Interviewer: Our target is an HPt domain-containing protein from a Chloroflexota bacterium, and the sequence may be one domain of a longer protein. The binder is a nanobody.
Target sequence: MYVFNISIRVLDNYILRVGILQSMDDFDVEEWAEMQTKYVTHIISEIPKIKAALNSKDYEGLRIFGHNIKGSGGMYGFDDVTDVGFKMESLAKAEDFNSLEAVVGELETIINAKNCK
Starting nanobody: QVQLQESGGGLVQAGGSLRLSCAASGSDFRILRMDWDRQAPGKQRELVATIDADGSTDYADSVKGRFTISRDNAKNTVYLQMNSLKPEDTAVYYCNANVMDKENPGVNYWGQGTQVTVSS
What is this protein, and where does the nanobody sit on it?

Designer: HPt domains pass phosphoryl groups along bacterial signalling chains, using a histidine. The site here is mostly helix surface. It includes His42, His67, Asn68 and Lys70, a greasy area around Met35, Met75 and Tyr76, and an acidic residue, Glu31. Beside the helices lie a strand edge at Ile20 to Ser23 and a loop with Asp25, Asp26 and Phe27. Everything we discuss, structures and outcomes alike, is computed by a prediction model; no assay has measured any of it. Residues are numbered sequentially along each chain.

Interviewer: What does the starting nanobody do there?

Designer: In the model, its Asp35 hydrogen-bonds to the target's His67, and its Asp37 forms a salt bridge with the target's Arg63. Its third loop, CDR3, lies over Met35 and Tyr76, with Pro105 in the middle. One awkward spot is the binder's Arg33, which sits near the target's Lys70, positive beside positive.

Interviewer: Round one changes two binder residues, Asp54 to Phe in CDR2 and Val99 to Met in CDR3. Would that pair hurt how this binder sticks to the target?

Designer: Yes, it's predicted to hurt, so the start remains the best design so far. Asp54 had only a marginal contact with the target's Leu16, while Val99 made a backbone hydrogen bond to Tyr76. With both mutations the model can't settle on a placement, so there are no new contacts to read. The old ones don't explain the loss either, since a greasy Phe near Leu16 looks reasonable on paper.

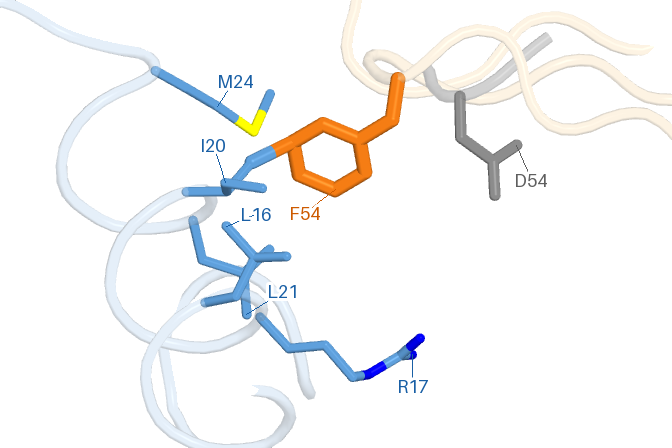
Asp54 to Phe on the binder, with the old side chain in gray, the new one in orange and the target's Leu16, Arg17, Ile20, Leu21 and Met24 in blue. Throughout, dashed lines are the polar contacts of just the one model drawn; some don't hold up in repeat predictions, and the text doesn't count them.

Interviewer: Round two is Ile31 to Pro in CDR1 with Gly106 to Asp in CDR3. How does that variant stack up against the best design so far on binding?

Designer: Far behind it, by prediction, and it is dropped. Ile31 had no lasting contact with the target, but Gly106 made a backbone hydrogen bond to His42. The variant has no reliable pose. Proline is rigid and aspartate adds charge and bulk where glycine had no side chain, so either could plausibly disturb its loop.

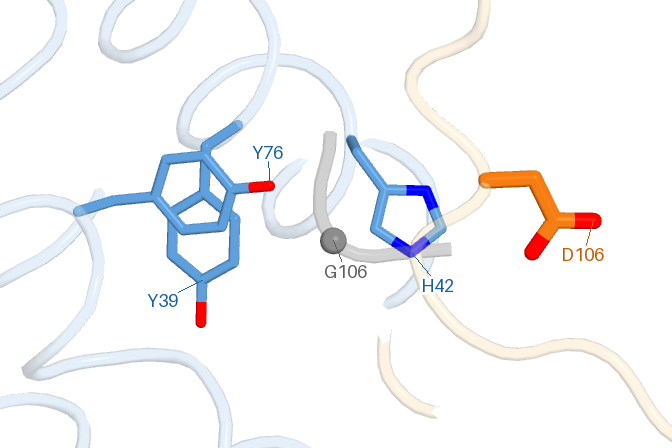
Gly106 to Asp, laid onto the earlier design's pose, near the target's Tyr39, His42 and Tyr76.

Interviewer: Round three pairs Asp35 to Glu with Asn98 to Leu. Does it cost us anything in binding to the target?

Designer: Yes, predicted binding is lost, and the start stands. Asp35 bonded to and packed against the target's His67, and Asn98 reached the backbone of Asn68. The model gives no trustworthy position for the variant. Glutamate keeps the negative charge but is longer, so it may not fit as well against His67. The round can't tell us which mutation matters.

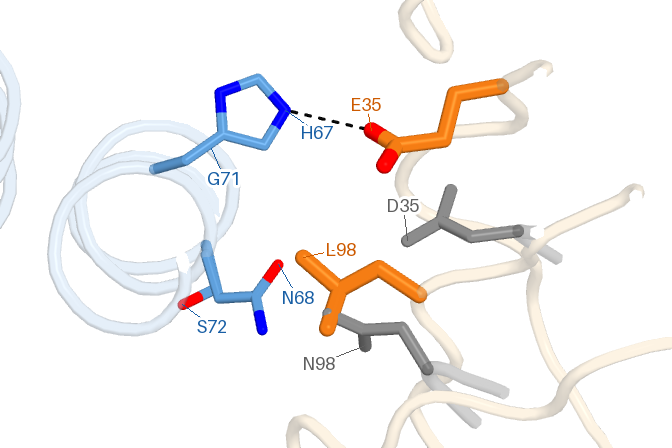
Asn98 to Leu and Asp35 to Glu, beside the target's His67, Asn68, Gly71 and Ser72.

Interviewer: Round four puts in two tyrosines, Arg33 to Tyr and Asp54 to Tyr. Would you be able to tell me whether they damage the interface?

Designer: They likely don't; predicted binding improves by a wide margin, and both are carried forward. Arg33 was the residue crowding Lys70 with like charge. Tyr33 instead packs on the target's His67, Asn68 and Gly71 and hydrogen-bonds to Asn68. Tyr54 packs on Leu16. The salt bridge from Asp37 to Arg63 disappears, as do the contacts with His42 from Gly106 and Val107. Swapping a charge clash for an aromatic contact is a likely part of the gain, though the two tyrosines were never separated.

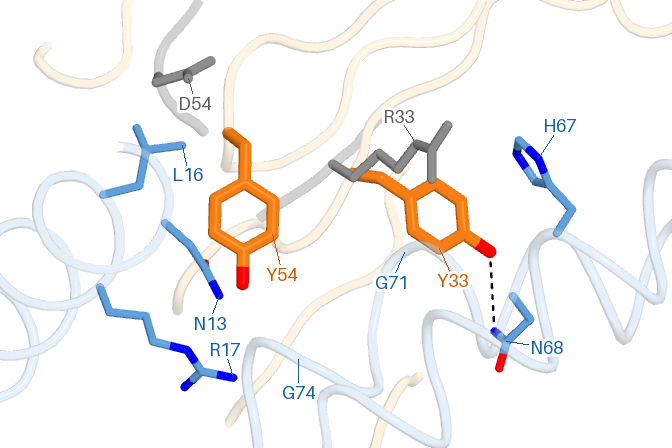
Arg33 to Tyr and Asp54 to Tyr, with the target's Asn13, Leu16, Arg17, His67, Asn68, Gly71 and Gly74.

Interviewer: Round five is Leu32 to Phe plus Asn108 to Tyr. Would you expect it to hurt how the binder sticks?

Designer: Yes, the prediction is much weaker binding, and the two-tyrosine design stays in front. Leu32 packed on the target's Ser72 and Met75, and Asn108 hydrogen-bonded to Asn68. No dependable pose comes back for the variant. Tyrosine is much larger than asparagine, so it may be hard to fit beside Asn68, but the pair leaves that open.

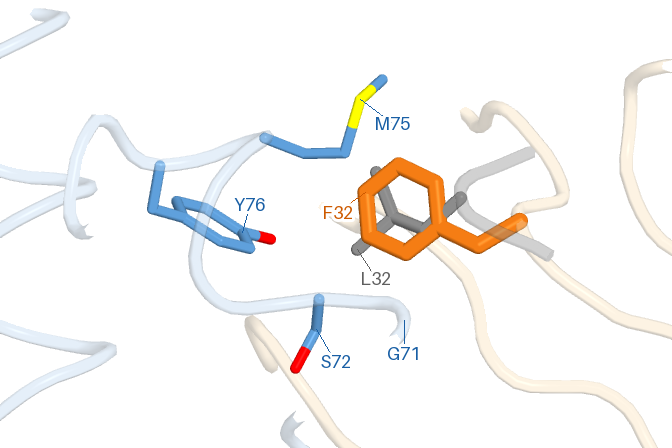
Leu32 to Phe, facing the target's Gly71, Ser72, Met75 and Tyr76.

Interviewer: Round six is Ser56 to Arg, along with Asn98 to Leu again. How does it compare with the best design so far?

Designer: Ahead of it, by prediction, so both mutations are kept. Asn98 had only a light touch on Asn68 and Ser72 by now, and Leu98 packs properly on Asn68. Arg56 only grazes the target's Lys70 and Thr82, where Ser56 reached nothing. Ile31 and the framework's Arg71 also gain contact with Ile20, while Met100 loses Trp32 and Met75. More greasy surface at 98 may help. In round three the same leucine came with a changed Asp35, and that pair lost.

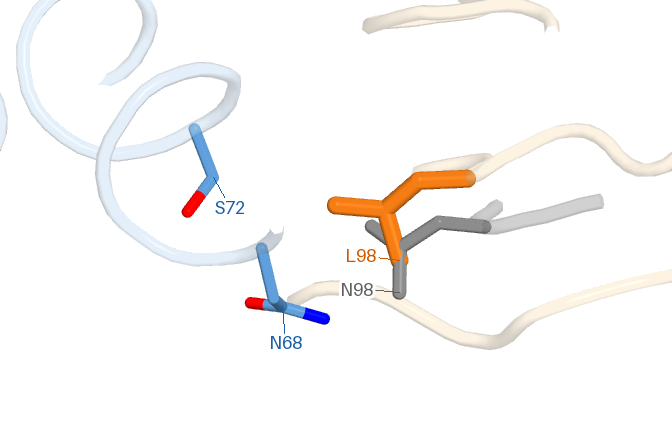
Asn98 to Leu, near the target's Asn68 and Ser72.

Interviewer: Round seven is Phe29 to Tyr with Thr50 to Arg. Is there a cost in binding to the target?

Designer: A large one, as modelled, and neither is kept. Phe29 lightly touched the target's Leu21, Gln22 and Ser23, and Thr50 packed on His67. The model finds no convincing pose for the new pair. Arginine is long and charged where a small threonine had fitted, which may be the problem.

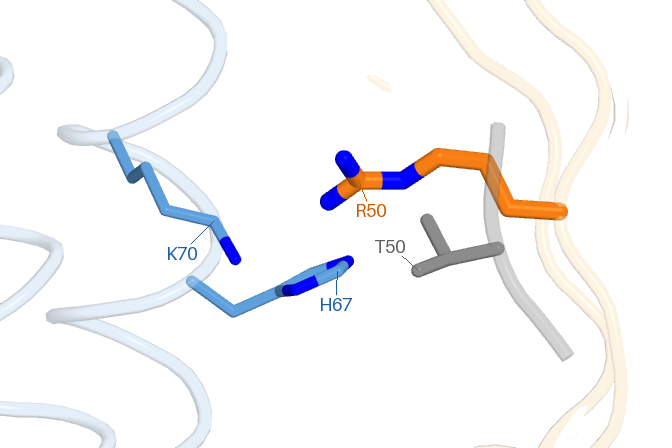
Thr50 to Arg, beside the target's His67 and Lys70.

Interviewer: Round eight is Phe29 to Arg and Pro105 to Ile. Can you tell whether this damages the interface?

Designer: It likely does, and badly; the round-six design holds its place. Arg29 has no steady contact with the target. Ile105 still packs on Lys38 and Tyr39 and picks up Tyr76, but it loses His42 and the backbone hydrogen bond to Tyr76. Ile31 and Arg71 also come away from Ile20. Trading a greasy aromatic for a charge at 29 probably doesn't help.

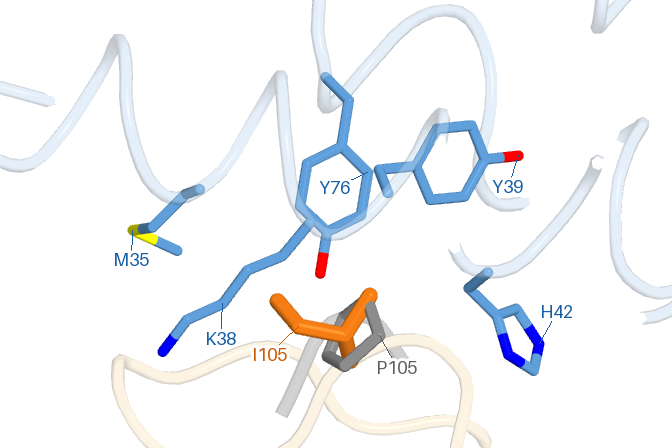
Pro105 to Ile, among the target's Met35, Lys38, Tyr39, His42 and Tyr76.

Interviewer: Round nine is Asp28 to Ser and Arg30 to Lys. Would these hurt how the binder holds on?

Designer: Yes, severely, according to the prediction, so they are discarded. Arg30 packed on the target's Phe27; Lys30 packs on Met24 instead. Ser28 only brushes Asp26, much as Asp28 had only brushed Met24. The whole pose shifts, and Ile31 and Arg71 lose Ile20. Lysine keeps arginine's positive charge, so charge alone doesn't seem to be enough at 30.

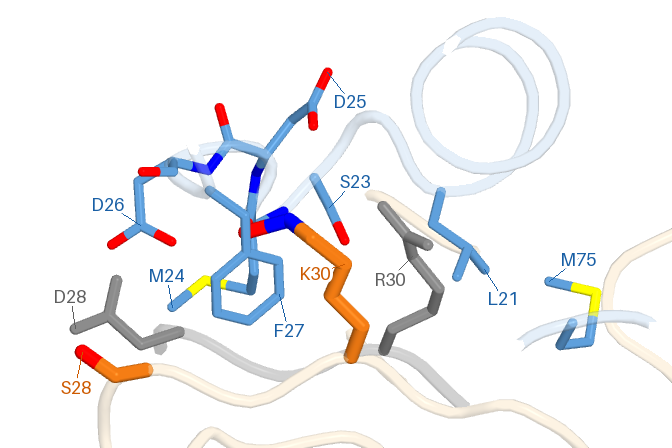
Arg30 to Lys and Asp28 to Ser, with the target's Leu21, Ser23, Met24, Asp25, Asp26, Phe27 and Met75.

Interviewer: Round ten is Tyr33 to Glu and Leu98 to Ile. Where does it land against the best design so far?

Designer: Far behind, in the model's ranking, and the best is unchanged. Glu33 hydrogen-bonds to the target's His67 but gives up the packing Tyr33 had on His67, Asn68 and Gly71. Ile98 moves from Asn68 to Gly71 and Ser72. The pose shifts, and although the salt bridge from Asp37 to Arg63 returns, Thr50 loses His67 and Ala53 loses Met75. The missing aromatic ring at 33 is a plausible reason.

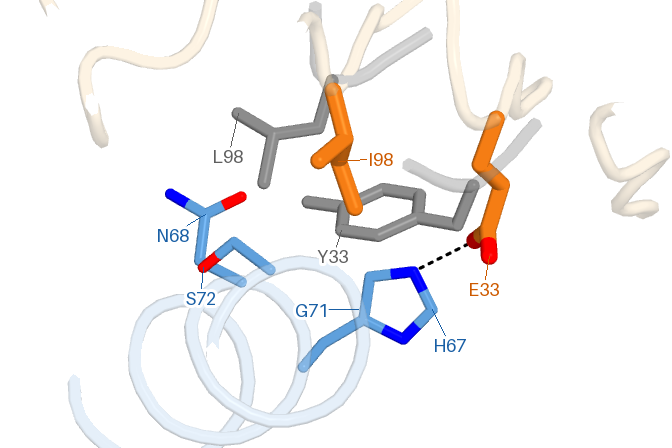
Leu98 to Ile and Tyr33 to Glu, near the target's His67, Asn68, Gly71 and Ser72.

Interviewer: Round eleven is Arg30 to Ile and Leu98 to Thr. Does that lose us any binding?

Designer: Yes, a great deal by prediction, and both are rejected. Arg30 had its packing on the target's Phe27, and Leu98 had Asn68. The variant's position is too uncertain to interpret. Threonine is smaller and more polar than leucine, so it offers less greasy surface at 98, but the change at 30 could matter just as much.

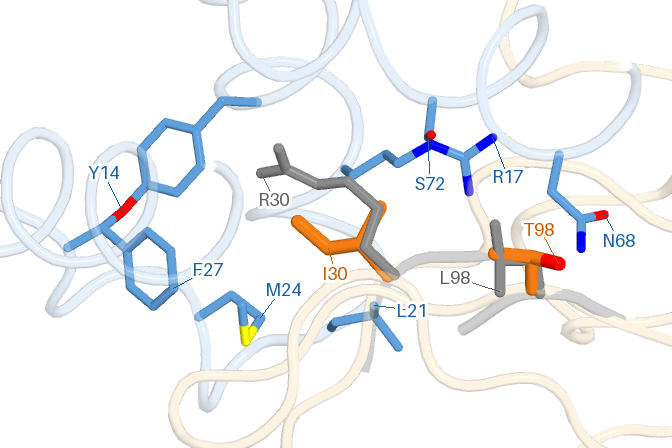
Arg30 to Ile and Leu98 to Thr, with the target's Tyr14, Arg17, Leu21, Met24, Phe27, Asn68 and Ser72.

Interviewer: Round twelve is Asp28 to Gln, with Leu32 to Phe back again. Does this pair damage the interface?

Designer: Binding likely suffers, so the best design so far keeps Asp28 and Leu32. The contacts don't really explain why. Phe32 keeps Ser72 and Met75 and adds Tyr76, Gln28 gains a backbone-to-backbone hydrogen bond with the target's Ser23, and Met100 regains Trp32. The one listed loss is Ile31's packing on Ile20.

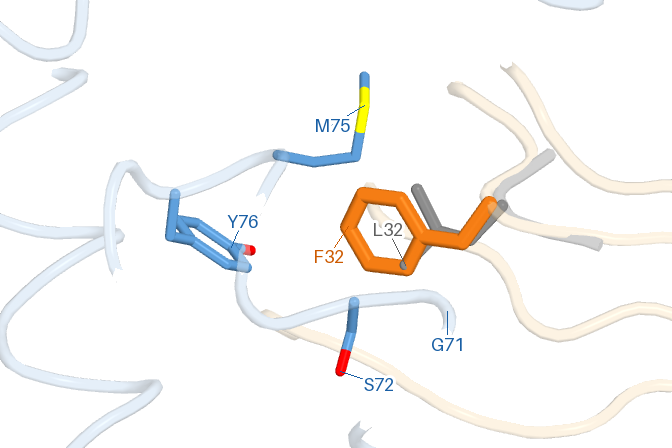
Leu32 to Phe, against the target's Gly71, Ser72, Met75 and Tyr76.

Interviewer: Round thirteen is Tyr54 to Phe and Lys102 to Ser. Would it hurt how this binder sticks to the target?

Designer: Yes, it's predicted to hurt a lot, and it goes no further. Lys102 had a salt bridge with the target's Glu31 and packed on Phe27. Ser102 keeps only the backbone hydrogen bond to Lys38. Phe54 trades Gly74 for Leu16 and still packs on Met75. The pose moves as well. Serine has no charge to pair with Glu31, which is a likely weakness.

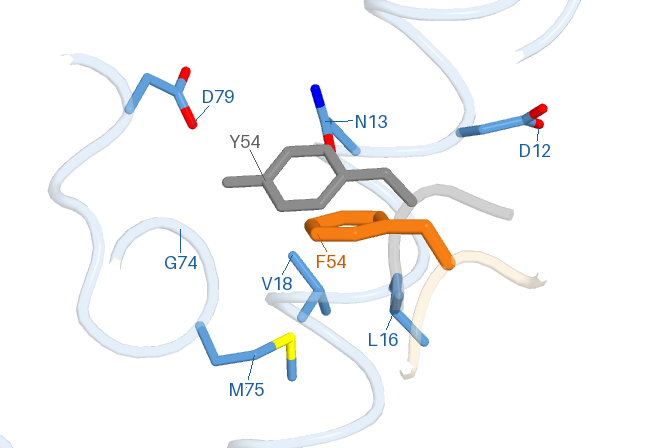
Tyr54 to Phe, with the target's Asp12, Asn13, Leu16, Val18, Gly74, Met75 and Asp79.

Interviewer: Round fourteen is Leu32 to Phe once more, now with Lys102 to Arg. How does it stack up?

Designer: Ahead of the best design so far, by prediction, and both mutations are carried forward. Arg102 keeps the salt bridge with Glu31, the packing on Phe27 and the backbone bond to Lys38, and adds a hydrogen bond to the backbone of Asp25. Phe32 again reaches Tyr76 as well as Ser72 and Met75. Arginine's extra bonding capacity may help, but nothing separates it from the phenylalanine.

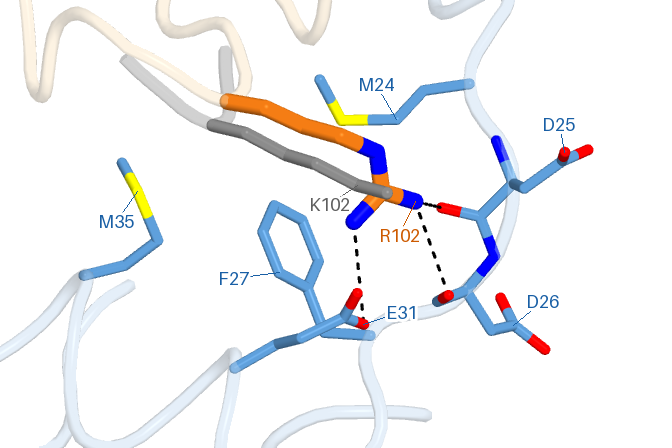
Lys102 to Arg, near the target's Met24, Asp25, Asp26, Phe27, Glu31 and Met35.

Interviewer: Round fifteen is Asp28 to Ser and Val107 to Pro. Does it cost us binding?

Designer: Yes, heavily, in the prediction, so the round-fourteen design stays. Asp28 now shares a backbone-to-backbone hydrogen bond with the target's Ser23, while Val107 has no lasting contact. The model offers no firm pose for the variant. Proline's stiffness could disturb CDR3, though that is only a guess from its chemistry.

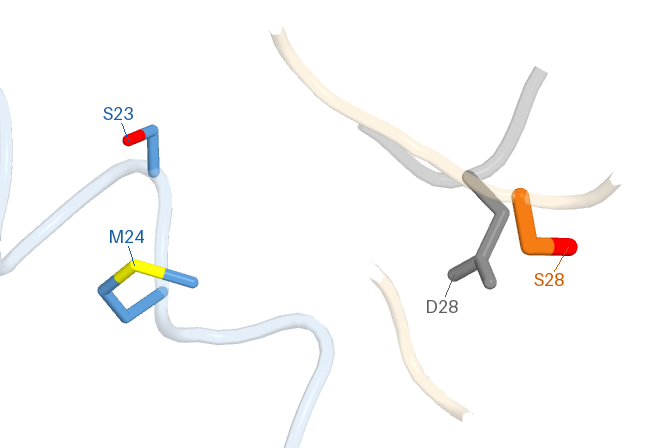
Asp28 to Ser, beside the target's Ser23 and Met24.

Interviewer: Round sixteen is Ser27 to Gln and Pro105 to Lys. Can you say whether the interface is harmed?

Designer: It likely is, and strongly; neither mutation survives. Ser27 barely reached the target's Ser23. Pro105 did more, packing on Lys38, Tyr39 and His42 with a backbone hydrogen bond to Tyr76. The variant has no clear placement. A lysine at 105 would bring positive charge towards the target's Lys38, a plausible reason for trouble.

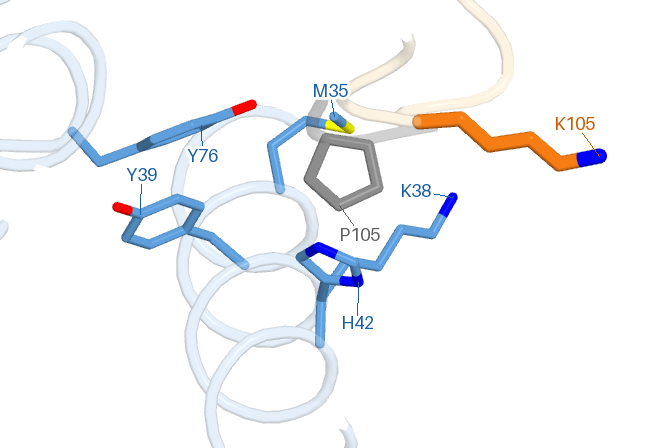
Pro105 to Lys, laid onto the earlier design's pose, with the target's Met35, Lys38, Tyr39, His42 and Tyr76.

Interviewer: Round seventeen is Ile51 to Tyr and Asn108 to Gln. Would this pair hurt binding?

Designer: Yes, it's predicted to, so the best design so far is unchanged. Asn108 hydrogen-bonded to the target's Asn68; Gln108 only skims Ile64 and Asn68. Tyr51 loses even the faint contact Ile51 had with Ile20. Asp28 and Phe29 also lose contacts along Gln22 and Ser23. Glutamine has the same amide group but is longer, so it may not fit the same spot.

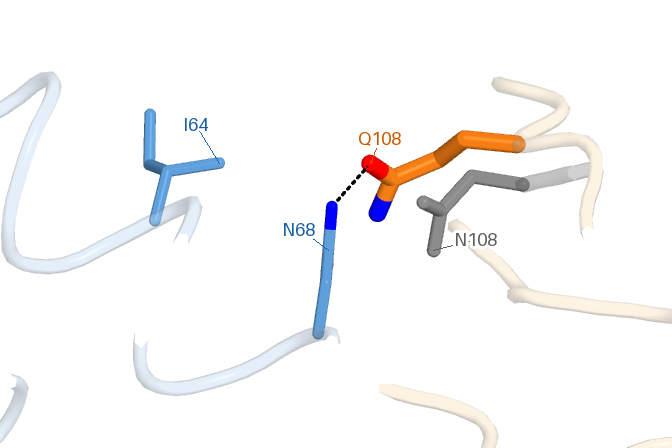
Asn108 to Gln, near the target's Ile64 and Asn68.

Interviewer: So which design finishes in front?

Designer: The one from round fourteen, predicted to bind far better than the start. It carries Leu32 to Phe, Arg33 to Tyr, Asp54 to Tyr, Ser56 to Arg, Asn98 to Leu and Lys102 to Arg.
Final nanobody: QVQLQESGGGLVQAGGSLRLSCAASGSDFRIFYMDWDRQAPGKQRELVATIDAYGRTDYADSVKGRFTISRDNAKNTVYLQMNSLKPEDTAVYYCNALVMDRENPGVNYWGQGTQVTVSS

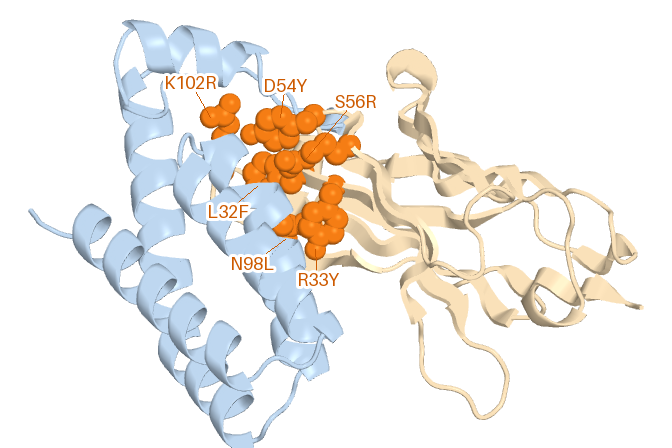
The whole final complex, with the target in pale blue, the binder in pale orange and the side chains that differ from the start as orange spheres.

Interviewer: What does this target want from a binder?

Designer: The predictions favor an aromatic at binder position 33, over the target's His67 and Asn68; arginine there ranked lower, and so did glutamate. Next to it, they favor keeping Asp35 on His67, a small Thr50, and Asn108 bonded to Asn68. Both replacements tried at 108 came in losing pairs.

Towards the acidic side, position 102 wants a positive charge for Glu31, with arginine in the best design. Position 30 seems to want arginine specifically, since lysine and isoleucine both came in losing pairs. In the greasy middle, Pro105 looks worth keeping, as neither isoleucine nor lysine fared well there. Leucine at 98 and phenylalanine at 32 are favored only in the right company, because each also appeared in losing pairs. Tyr54 is in the best design, and phenylalanine there lost twice, again with partners. Arg56 is the least certain: it packs on the target's Phe86 in the final model, but its own share of the gain is unknown.

As for what to avoid, the predictions speak against charge at position 29, which lies along the strand edge, and against disturbing Asp28. Prolines at 31 and 107 also fell in losing pairs. Since every round changed two residues, these are leanings rather than rules, and testing the mutations singly would sharpen them.